Designing a Minibinder for a Helix-Turn-Helix Protein

How does a small helical binder grip a surface crowded with arginine and lysine? Acidic side chains can pair with those charges, but water competes for them, while nonpolar side chains need somewhere to bury themselves. Our target is a helix-turn-helix domain-containing protein from Actinomycetes, and our binder has 71 residues. All structures and binding outcomes here are computed predictions, with no affinity measurements behind them.

Target: MLSADEVAELVEAYRRGATELSLARKFGVHRRTVDRHLERAGVAKRPVVKMTPARVEQAIELYEQGLSTNQIGKKFGISGSTVWKALKRAGIQMRAPVAR

Starting binder: SNMTAAELIKKFRKEMKKVLKKLSKYRSQSEIDEYMTDLEEFMASGEPDWPEMAQDMIMEYEEELEDLENQ

Backbone model:
Amino acid sequence: MLSADEVAELVEAYRRGATELSLARKFGVHRRTVDRHLERAGVAKRPVVKMTPARVEQAIELYEQGLSTNQIGKKFGISGSTVWKALKRAGIQMRAPVAR
Amino acid sequence: SNMTAAELIKKFRKEMKKVLKKLSKYRSQSEIDEYMTDLEEFMASGEPDWPEMAQDMIMEYEEELEDLENQ
Repeated sequence: MLSADEVAELVEAYRRGATELSLARKFGVHRRTVDRHLERAGVAKRPVVKMTPARVEQAIELYEQGLSTNQIGKKFGISGSTVWKALKRAGIQMRAPVAR
Repeated sequence: SNMTAAELIKKFRKEMKKVLKKLSKYRSQSEIDEYMTDLEEFMASGEPDWPEMAQDMIMEYEEELEDLENQ
């Protein structure tokens, strides 16, 4: 359960460009709960960005320039995991594992 | 955080298996295998933010499960 102050912080962060997924993670709630708070606050939700073929091509260029999929996702307003899956599906060789 | 990469991988693998076991009621085995493979390959990737993104990937499947269970 989020406090009124936490809800206000969540709403303000969304208006500044935070994704619903990042807010769900930050506040420890499901994305559906984030949706409810935004709806109650009267916030107009941003359109869902689709990974069209053109955006996949743009993502490939950014990835080859060295951006992480998380950084690319931030540019597009979507999760980095969505970008990663799209690049993998397009046949891009994903960068080598770091030492574990 | 104080967790090692190996500890995080073990944690995320465990969490993902729990979600996918429940999703298997609604998804084919090939889809479930693909979801698990995606997580494993992602955690093995060179992505600098992979722990945050793996958490996000699992949360997306948890939300998908909730939507399916509320149909």

The binder meets the target through its second and third helices and the loop between them. Every swap is in the binder, and each design is compared with the working design, the best so far, which stays unless a new one beats it.

Problem: After D56A, does the binder attach better than before?

Solution: No, it is predicted to attach less well. D56, in the third helix, lies against target L21 and forms a salt bridge with target R25. Alanine only grazes target S81, probably lacking both the reach and the charge this spot calls for.

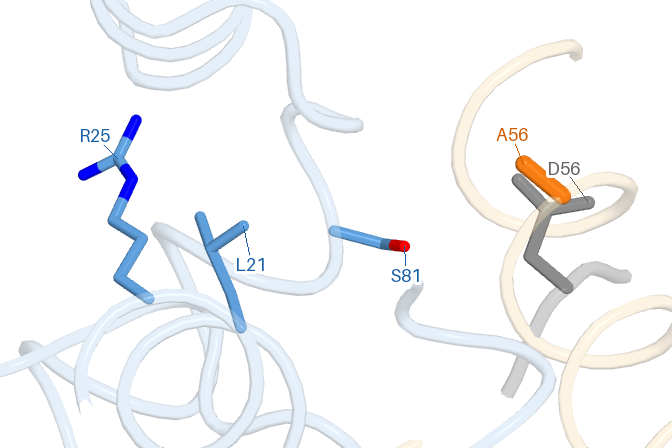
D56A with target L21, R25 and S81; in close-ups, old side chains are gray, new ones orange and target residues blue. The close-ups each come from a single predicted structure, whose polar contacts are dashed; the text goes by what most predictions agree on, which may be fewer bonds.

Problem: How would E63K/D67L change the interaction?

Solution: It is predicted to weaken it. Late in the third helix, E63 and D67 pair with target R31 and R32 respectively, and neither replacement holds a contact. Removing acids and adding a positive charge near arginines plausibly hurts, though we cannot divide the blame.

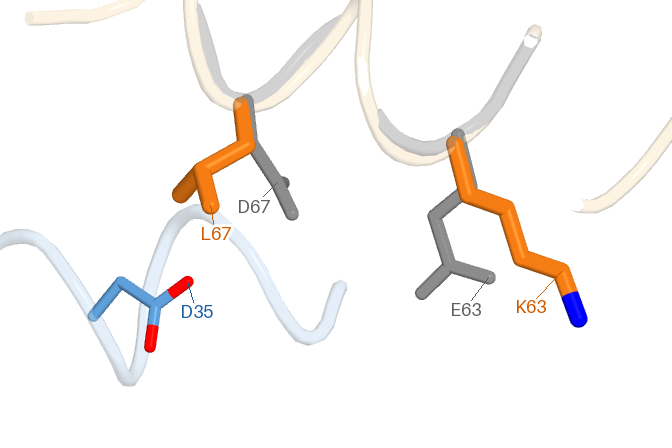
E63K/D67L with target D35, the old binder laid onto the new pose.

Problem: Does E40V retain, exceed or fall short of the working design's binding?

Solution: It retains it, by prediction. Neither glutamate nor valine at this second-helix position engages the target, which probably explains the indifference.

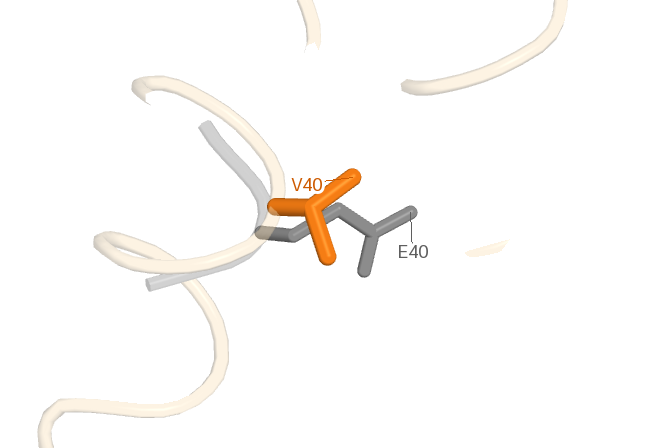
E40V, with no target residue close enough to draw.

Problem: Should we consider M57I a downgrade?

Solution: No, it is modelled as a lateral move. In the third helix, M57 rests against target S81 and K85, while the shorter isoleucine reaches only S81. Binder Y61 also loses its hydrogen bond to K85, but new backbone bonds to target V98 and R100 may compensate.

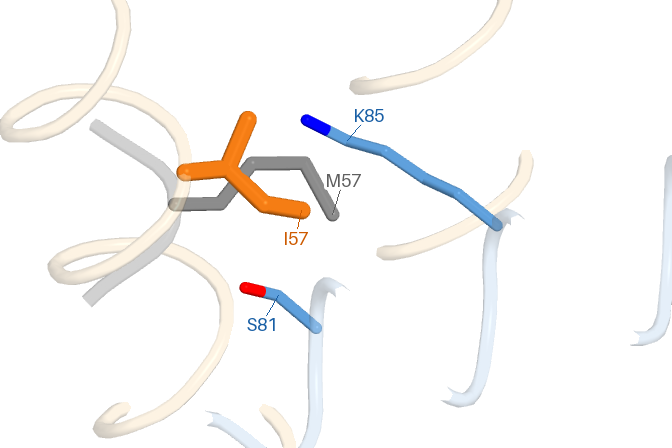
M57I with target S81 and K85.

Problem: Does F42L make the binder attach better?

Solution: Yes, predicted attachment improves. Both side chains sit against target W84 from the second helix, but with leucine present, binder M53 reaches W84 too. The smaller residue may let its neighbours settle around the ring in this setting. F42L joins the working design.

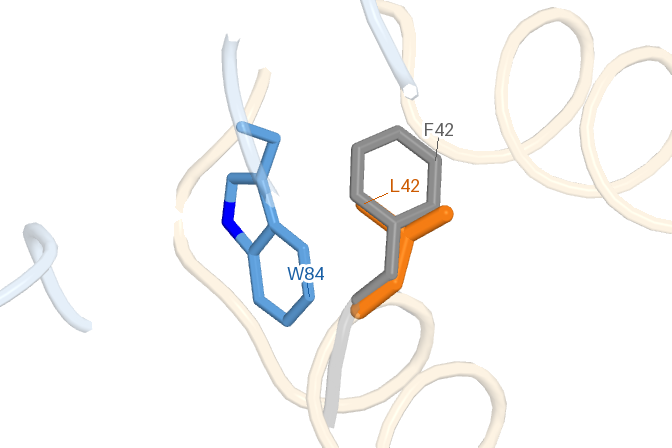
F42L with target W84.

Problem: What would E47I/M53Q do to the interaction?

Solution: It is predicted to weaken it greatly. Loop residue E47 hydrogen-bonds to target T69, including its backbone, and leans on W84. M53, in the third helix, touches target N70, G80, S81 and W84. The variant cannot be placed reliably on the target, so we have no new contacts to read. Isoleucine cannot make E47's side-chain hydrogen bonds, but either swap could be responsible.

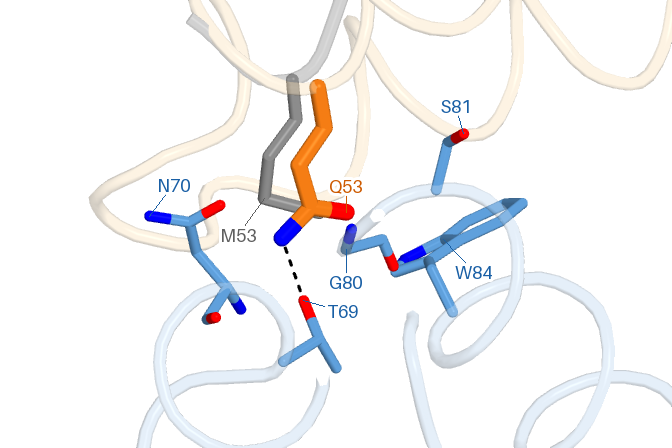
M53Q, from E47I/M53Q, with target T69, N70, G80, S81 and W84.

Problem: Does Q55M exceed, retain or fall short of the current binding?

Solution: Predicted binding is retained. Third-helix Q55 merely brushes target R25, and methionine settles more fully against it, apparently too small a gain to matter.

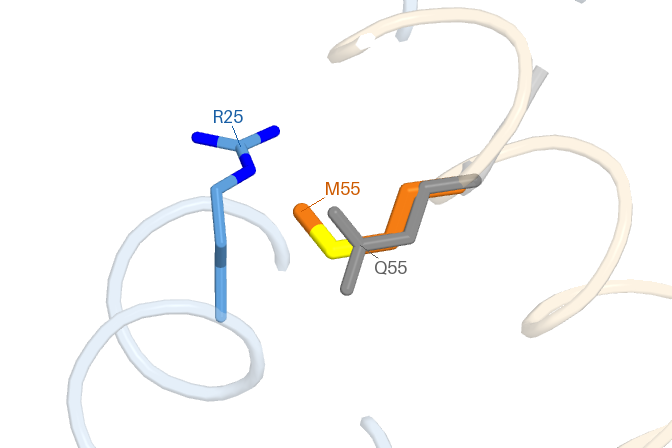
Q55M with target R25.

Problem: Is P48Q/Y61D a downgrade?

Solution: No, the prediction is essentially level. Loop residue P48 gives up its contact with target S68, and third-helix Y61 its hydrogen bond to target K85. The replacements engage nothing, and some loop hydrogen bonds go too. Perhaps these contacts are peripheral, or binder M57's new contact with target W84 offsets them.

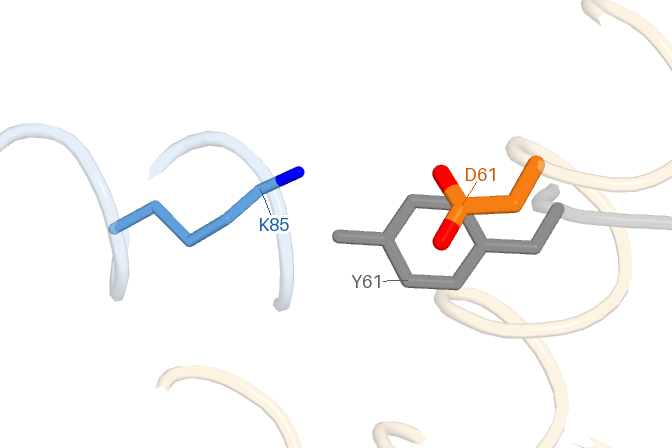
Y61D, from P48Q/Y61D, with target K85.

Problem: Will the binder attach better after E63W?

Solution: Yes, far better in the prediction. Glutamate offers a salt bridge to target R31. Tryptophan spreads across target E20, L21, A24 and R31, and its backbone hydrogen-bonds to R31. The broad ring probably buries a patch that glutamate leaves exposed, while binder E66 takes over the pairing with R31. We keep E63W.

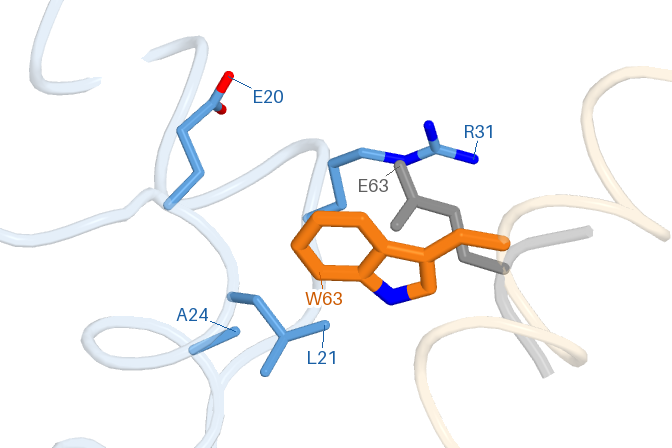
E63W with target E20, L21, A24 and R31.

Problem: How would G46P/M53Q alter the interaction?

Solution: It is predicted to strengthen it. In the loop, proline trades glycine's backbone hydrogen bond to target R95 for nonpolar contact with that residue. Q53 leaves target N70, S81 and W84 but hydrogen-bonds to T69 and the backbone of G80. The binder also gains contacts with target V98 and R100. A stiffer loop and satisfied polar groups may both help, but neither swap is isolated. Both enter the working design. Since Q53 is tolerated here, suspicion for the earlier E47I/M53Q result shifts toward E47I, although the background differs.

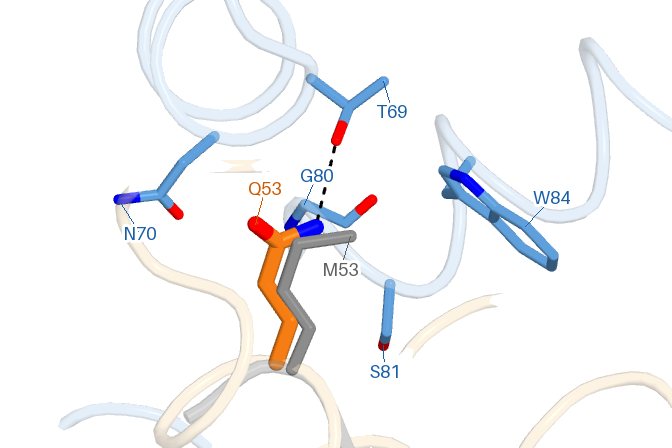
M53Q, from G46P/M53Q, with target T69, N70, G80, S81 and W84.

Problem: Does A5D/E52I fall short of, retain or exceed the working design's binding?

Solution: It is expected to retain it. Position 5, in the first helix, touches target R100 either way. In the third helix, I52 stays against target R25 but loses glutamate's salt bridge to it and hydrogen bond to target N70. Those bonds seem dispensable, unless A5D masks their loss.

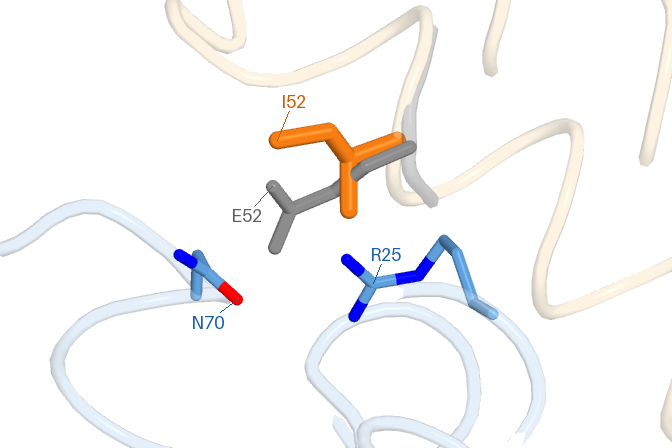
E52I, from A5D/E52I, with target R25 and N70.

Problem: Would the reversal L42F count as a downgrade?

Solution: No, the model calls it a sideways step. Either residue contacts target W84, while small gains and losses appear elsewhere. Leucine's earlier advantage may depend on its surroundings: it brought binder M53 against W84, and that position now holds glutamine. L42 stays.

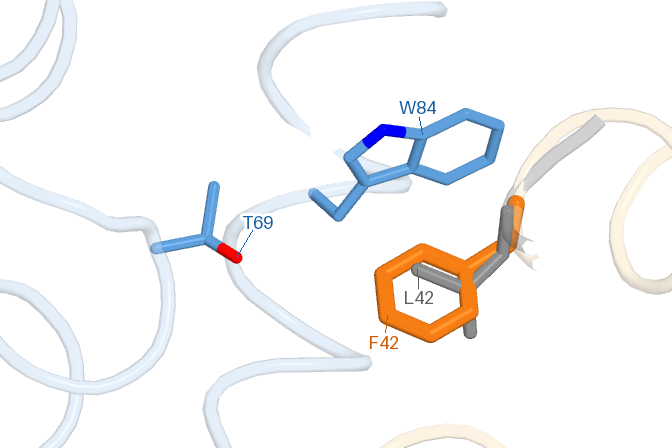
L42F with target T69 and W84.

Problem: With D67W, does the binder attach better?

Solution: No, it is predicted to attach far less well. D67 now forms a salt bridge with target R31, whereas tryptophan finds no lasting partner. Farther along the helix, binder Q55 and D56 lose packing against target R25. The acid may anchor this end of the helix, where a large ring apparently has nothing to cover.

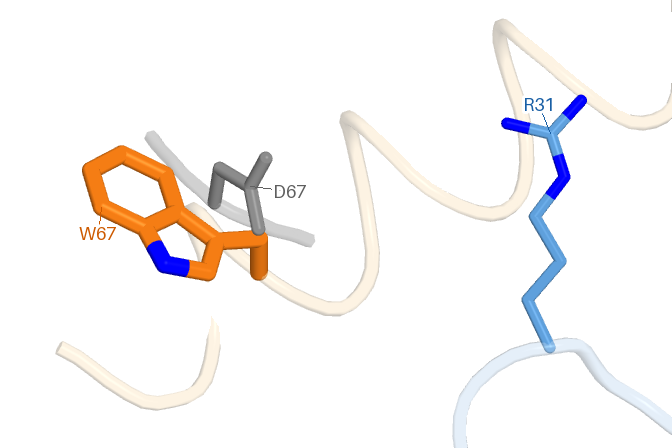
D67W with target R31.

Problem: How would D56E affect the interaction?

Solution: It likely leaves predicted binding unchanged. Glutamate preserves the contact with target L21 and the salt bridge with R25, and also reaches target S22. Set beside D56A, this suggests that an acid matters more than its exact length.

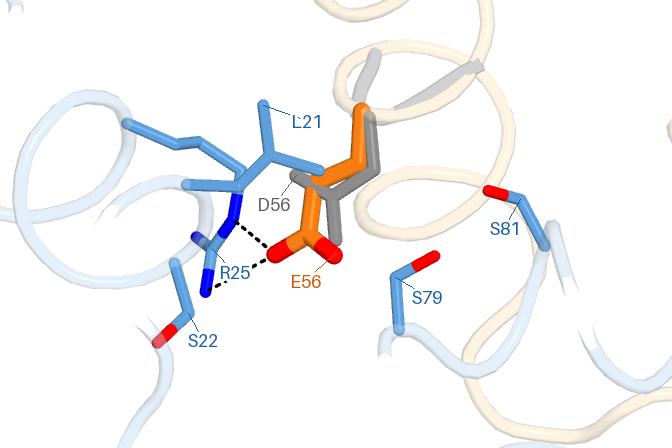
D56E with target L21, S22, R25, S79 and S81.

Problem: Does D49E retain, fall short of or exceed the present binding?

Solution: It retains it in the model. The longer loop residue still touches target N70, but the hydrogen bonds to N70 from positions 49 and 52 vanish. They appear to contribute little.

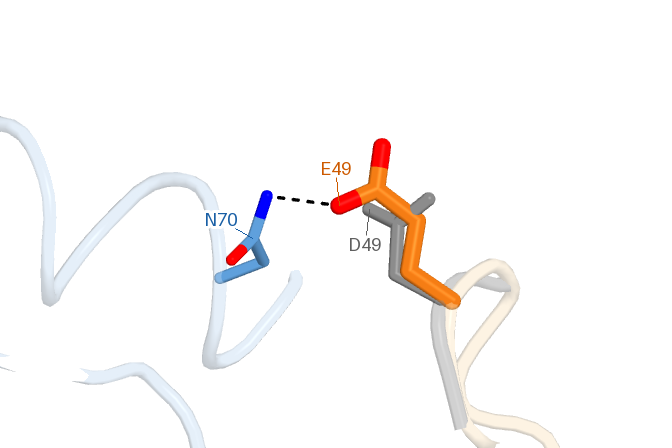
D49E with target N70.

Problem: Should Q53M/W63D be considered a downgrade?

Solution: Yes, a large predicted downgrade. M53 returns to target S81 and W84 at the cost of glutamine's hydrogen bonds. D63 forms a salt bridge with target R31 but abandons E20, L21 and A24, and binder E66 loses its pairing with R31. Given the effect of E63W alone, losing the ring is probably the main cause, though Q53M may contribute.

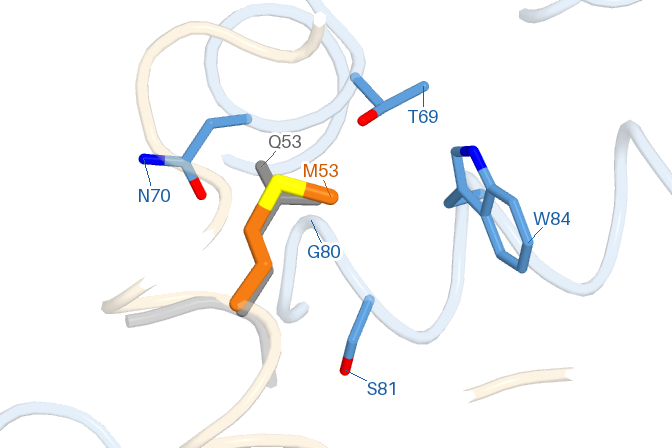
Q53M, from Q53M/W63D, with target T69, N70, G80, S81 and W84.

The best design overall carries F42L/G46P/M53Q/E63W. It is predicted to bind far better than the starting binder, with a confidently modelled interface.

Final binder: SNMTAAELIKKFRKEMKKVLKKLSKYRSQSEIDEYMTDLEELMASPEPDWPEQAQDMIMEYEWELEDLENQ

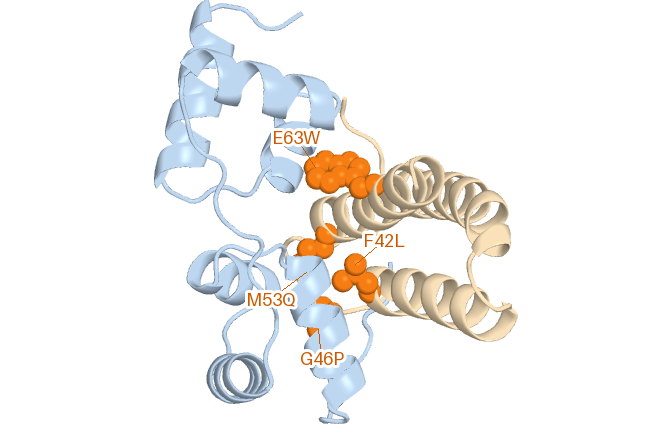
The whole final complex, target pale blue and binder pale orange, with side chains that differ from the start as orange spheres.

What does this target want from a binder? The predictions favor tryptophan at binder position 63, covering target E20, L21, A24 and R31, supported by an acid at 56 for target R25 and aspartate at 67 for R31. They favor keeping E47 against target T69, with P46 and Q53 supported as a pair. Position 42 accepts leucine or phenylalanine against target W84, with leucine ahead in only one background. Binder E34, D38 and E41 pair with target K88 or R89, and E60 hydrogen-bonds to target S79, S81 and T82, but their importance is untested.

Positions 5, 40, 48, 49, 52, 55, 57 and 61 tolerate the swaps tried, some only in pairs. The predictions argue against alanine at 56, tryptophan at 67 and probably isoleucine at 47, and against the paired swaps that put lysine or aspartate at 63. On this basic surface, they favor a large ring where it has a patch to cover, flanked by acids that reach the arginines.